Student: The target is the guanine nucleotide exchange factor MSS4 homolog from Polyneoptera.

Target sequence: MTSQELGPIPKVSTICSLEEQVKDGKNRHLVKCQRCPSKILNPGMAVYKQVEFPLPYMKKKSDASNSTEEEVVKDYWVVDDMYHFENVGFSNTISGIKYLACADCEVGPIGWFDIAAKTSYVALSRVLHGHG

Starting minibinder: NNKMKRWIMRQFGISEEIFDEMFAYYNELRNKYGLSEKEAGIEVGKRFKEVMAQRGRDIPEEDADHFAFAIYKFARKLQ

All structures and effects here come from computation, with nothing measured experimentally. What does the binder mutation Y72F do?

Tutor: Y72 rests against target Y83. With phenylalanine, predicted binding is unchanged. The ring keeps that contact, so the hydroxyl seems dispensable, although binder W7 loses its packing on target G89 and E106.

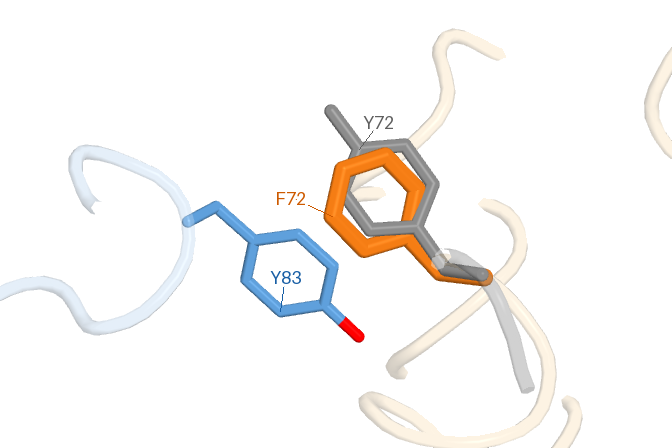
Y72F beside target Y83, with the old side chain gray, the new one orange and target residues blue. Each close-up shows one of several predicted models, with close polar atoms joined by dashes; the text follows the consensus of the predictions, so the two can differ.

Student: What about D65E?

Tutor: D65 only grazes target M82 and K118. Predicted binding stays level. The longer glutamate reaches K118 to form a salt bridge, but that brings no evident benefit.

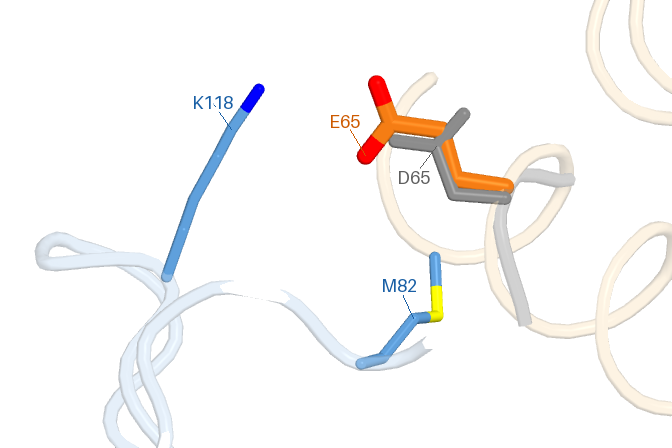
D65E with target M82 and K118.

Student: And K38R, in helix 3?

Tutor: K38 forms a salt bridge with target D81 and leans on target Y83. Predicted binding is again unchanged. Arginine, also long and positive, preserves both contacts.

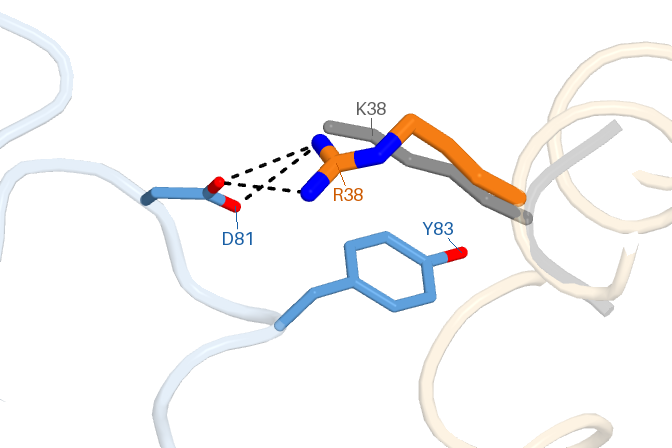
K38R with target D81 and Y83.

Student: How does F69N fare?

Tutor: F69, in helix 4, nestles among target M82, Y83, V88 and F90. The mutation is predicted to weaken binding. Asparagine retains only M82, and binder K73 loses its hydrogen bond to target E86. A small polar side chain probably covers this hydrophobic patch poorly.

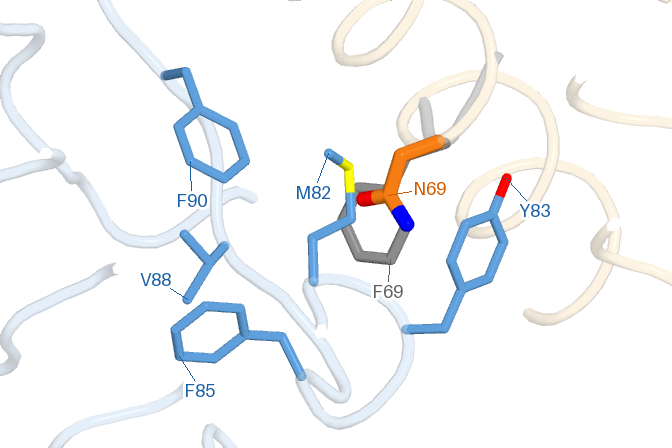
F69N among target M82, Y83, F85, V88 and F90.

Student: The next step pairs E62Q with F69G. What happens?

Tutor: E62 lies against target I115, while F69 occupies that patch. Predicted binding is greatly reduced, and the binder cannot be placed reliably. Losing the ring is a plausible cause, but this step doesn't separate the mutations.

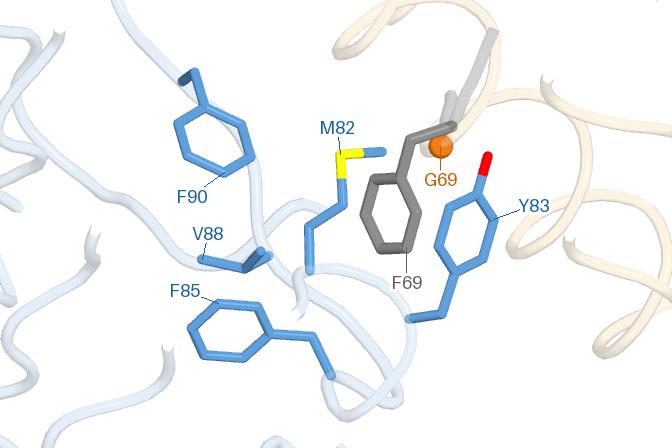
F69G with target M82, Y83, F85, V88 and F90.

Student: What about R10K, in helix 1?

Tutor: R10 makes a salt bridge with target E106. Predicted binding holds steady. Lysine finds no lasting partner, and binder K73 loses its hydrogen bond to target F85, so neither interaction appears essential here.

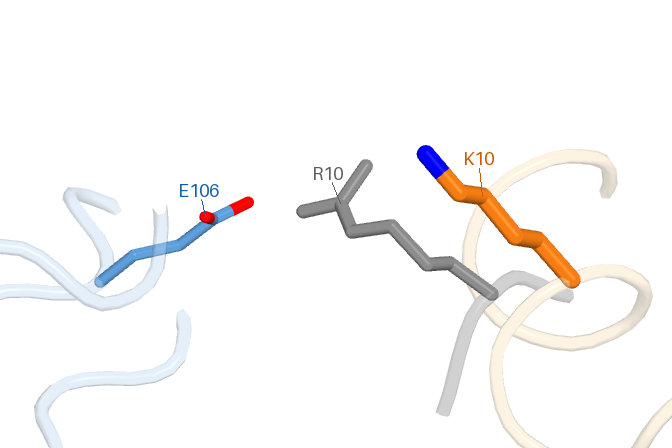
R10K with target E106.

Student: Suppose K38R and D65E come together?

Tutor: K38 engages target D81 and Y83, while D65 skims target M82 and K118. The pair leaves predicted binding unchanged. R38 bridges to D81 and E65 to K118, but R38 no longer lies against Y83. The starting design remains the template.

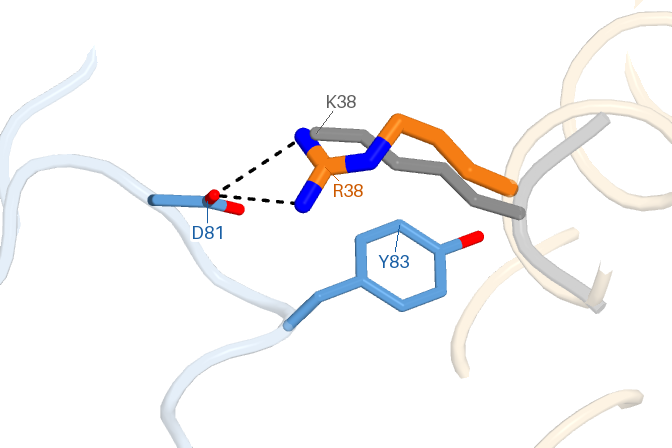
K38R beside target D81 and Y83.

Student: And D65F?

Tutor: Replacing the aspartate, with its faint contacts to target M82 and K118, is predicted to weaken binding. Phenylalanine does settle against M82, so the contacts don't readily explain this. Since glutamate is tolerated, an acid may be preferable near K118.

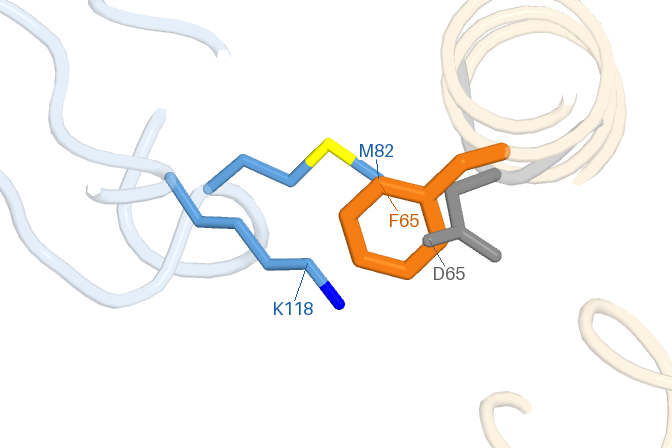
D65F with target M82 and K118.

Student: What does K73R do?

Tutor: K73 hydrogen-bonds to the backbone of target F85 and E86 and rests on E86. Predicted binding is improved, and K73R joins the template. Arginine keeps the E86 hydrogen bond, touches target N87 and forms a salt bridge with target D104, so its broad charged tip may help by linking two loops. Elsewhere, binder E61 pairs with target K118, while binder W7, R10 and F69 lose contacts with target G89, E106 and F90, respectively.

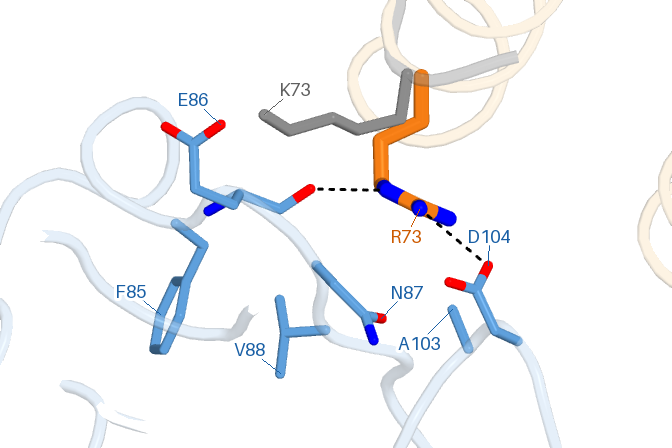
K73R with target F85, E86, N87 and D104.

Student: How about W7R with Q11N?

Tutor: W7 now lies against target E106, and Q11 hydrogen-bonds to the backbone of target F90. This step is predicted to strengthen binding greatly, and both mutations are carried forward. R7 hydrogen-bonds to the backbone of target A103 and D104 and adds a salt bridge to its packing on E106, which N11 scarcely reaches. Binder R10 regains its E106 bridge, and binder F69 picks up target F85. Arginine probably suits this acidic loop, though the gain belongs to the pair.

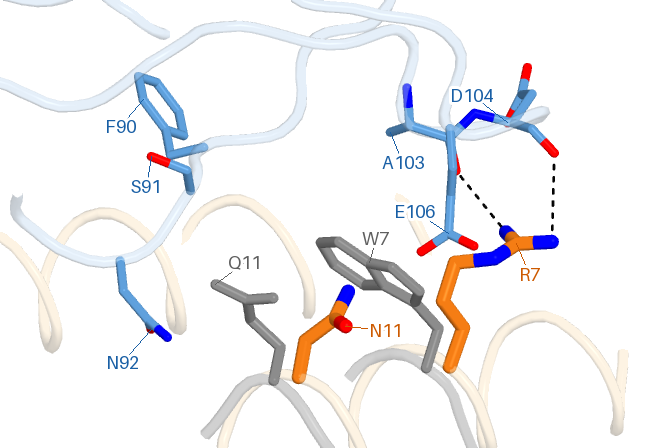
W7R and Q11N with target F90, A103, D104 and E106.

Student: What happens with H66Y?

Tutor: H66 sits among target M82, F90, K98 and F113. Predicted binding is about the same. Tyrosine instead contacts target G89 and F90 and hydrogen-bonds to the F90 backbone. Binder E62 gains contact with target K98, while binder K77 loses its bridge to target D104, so the exchanges may cancel.

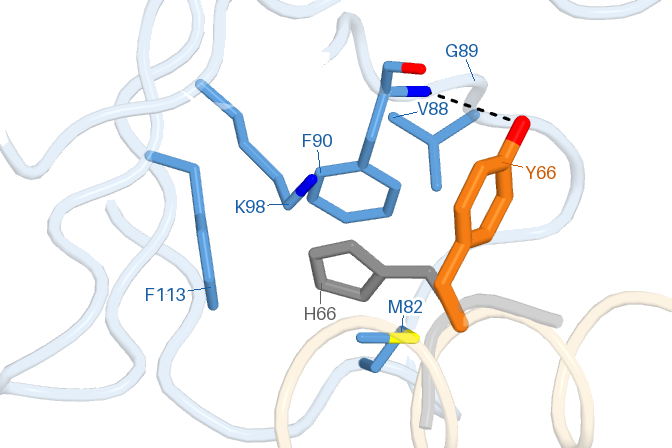
H66Y with target M82, G89, F90, K98 and F113.

Student: And F69M?

Tutor: In this template, F69 touches target M82, Y83, F85 and V88. Predicted binding is sharply reduced. Methionine reaches target M82, V88 and F90 but misses Y83 and F85, while binder D65 gains contact with M82. Hydrophobicity alone seems insufficient, and the flat aromatic shape probably matters.

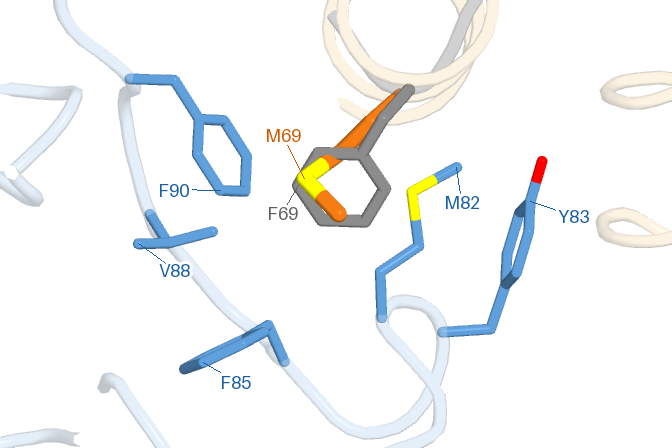
F69M with target M82, Y83, F85, V88 and F90.

Student: What about H66F?

Tutor: Swapping the histidine that contacts target M82, F90, K98 and F113 leaves predicted binding unchanged. Phenylalanine keeps those neighbors and adds target L100. Binder R7, F12 and E62 gain packing too, but R7 loses its salt bridge to target E106. Position 66 apparently accepts various rings.

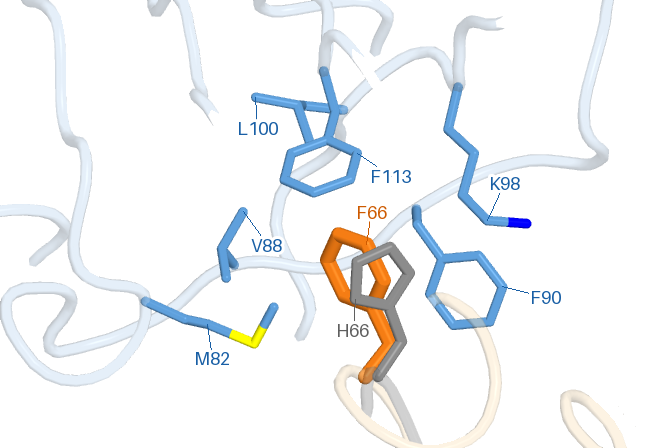
H66F with target M82, F90, K98, L100 and F113.

Student: How does F69D fare?

Tutor: It removes the ring lying against target M82, Y83, F85 and V88, and is predicted to weaken binding severely. No dependable bound arrangement emerges. Burying a short, charged side chain in that hydrophobic patch is likely costly.

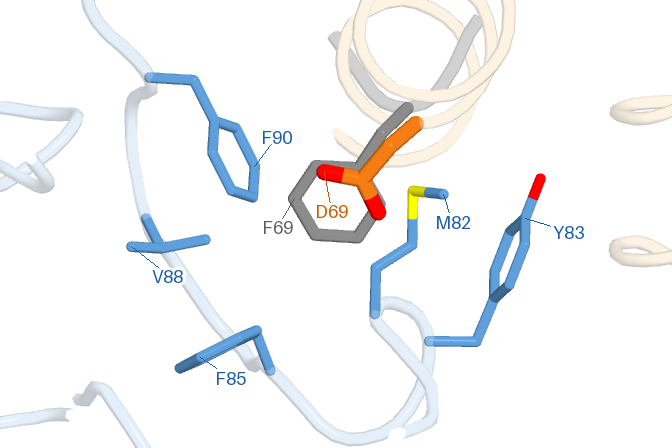
F69D with target M82, Y83, F85, V88 and F90.

Student: And K38I together with G41I?

Tutor: K38 pairs with target D81 and rests on target Y83, which G41 just brushes. Predicted binding is greatly reduced. Both isoleucines contact Y83, but the salt bridge disappears. The lost charge, crowding where glycine left room, or both could be responsible.

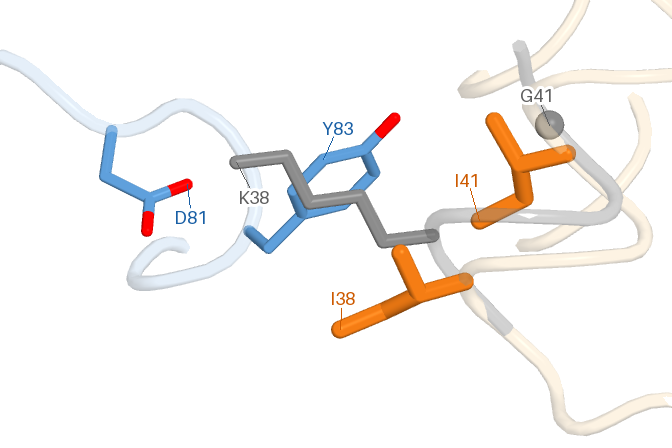
K38I and G41I with target D81 and Y83.

Student: What does E62A do?

Tutor: E62 leans on target I115. There is no appreciable change in predicted binding. Alanine hardly reaches target K98 or I115, suggesting that the glutamate's contact contributes little.

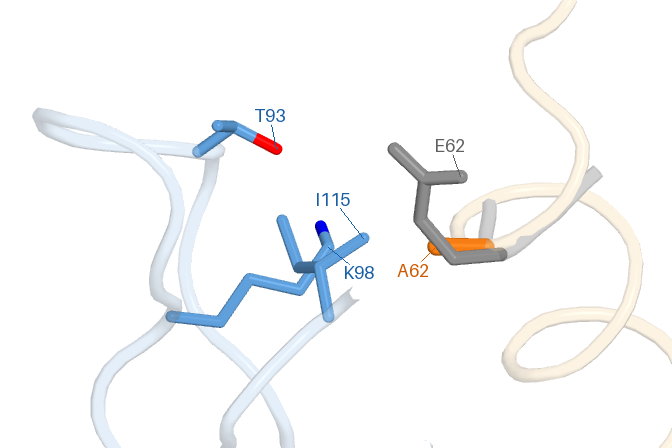
E62A with target T93, K98 and I115.

Student: What about A68G?

Tutor: A68 makes only glancing contact with target Y83. The mutation is predicted to strengthen binding and enters the template. Glycine itself still just grazes Y83, but binder I42 now packs against that tyrosine, and the backbones of binder I42 and F69 hydrogen-bond to it. Removing the methyl group may let Y83 settle between helices 3 and 4, outweighing glycine's usual cost in a helix.

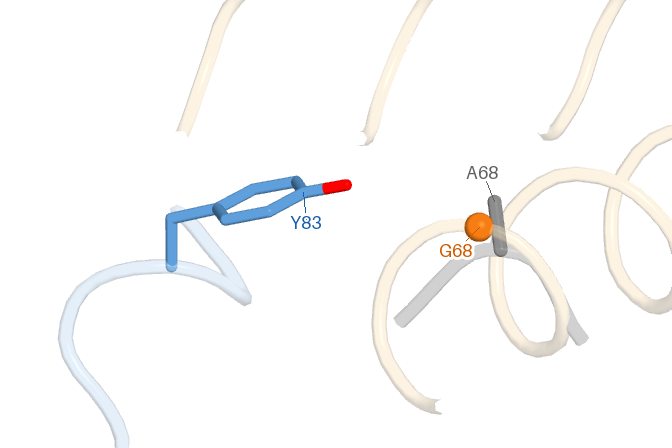
A68G with target Y83.

Student: And R7W?

Tutor: R7 holds the backbone of target A103 and D104 and pairs with target E106. Predicted binding is reduced. Tryptophan lies against target G89 and E106 without those hydrogen bonds or the salt bridge. Because binder N11 stays in place, this supports a contribution from arginine itself.

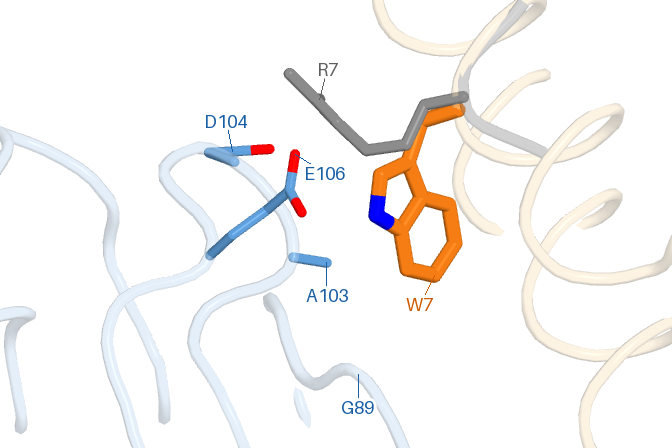
R7W with target G89, A103, D104 and E106.

Student: Which design ranks highest overall?

Tutor: The template carrying W7R, Q11N, A68G and K73R. Its predicted binding is greatly improved over the start, and its interface is modelled with confidence.

Final sequence: NNKMKRRIMRNFGISEEIFDEMFAYYNELRNKYGLSEKEAGIEVGKRFKEVMAQRGRDIPEEDADHFGFAIYRFARKLQ

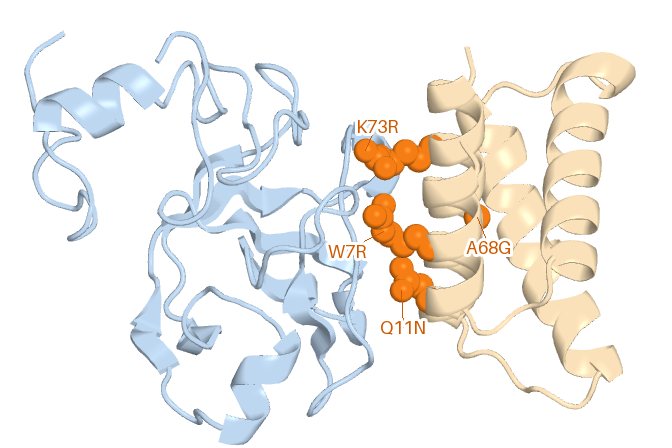
The whole final complex, with the target pale blue, the binder pale orange and side chains that differ from the start as orange spheres.

Student: So what does this target want from a binder?

Tutor: The predictions favor a hydrophobic center flanked by positive side chains. Phenylalanine at binder position 69 covers target M82, Y83, F85 and V88. Arginines at 7 and 73 combine backbone hydrogen bonds with salt bridges to target E106 and D104, respectively. Around target Y83, they favor glycine at 68, and probably glycine at 41 with lysine or arginine at 38 to meet target D81.

Binder positions 66 and 72 accept the alternative rings tried, 10 tolerates lysine, and 62 tolerates alanine. The predictions argue against small, polar or flexible replacements at 69, phenylalanine at 65, tryptophan at 7, and paired isoleucines at 38 and 41.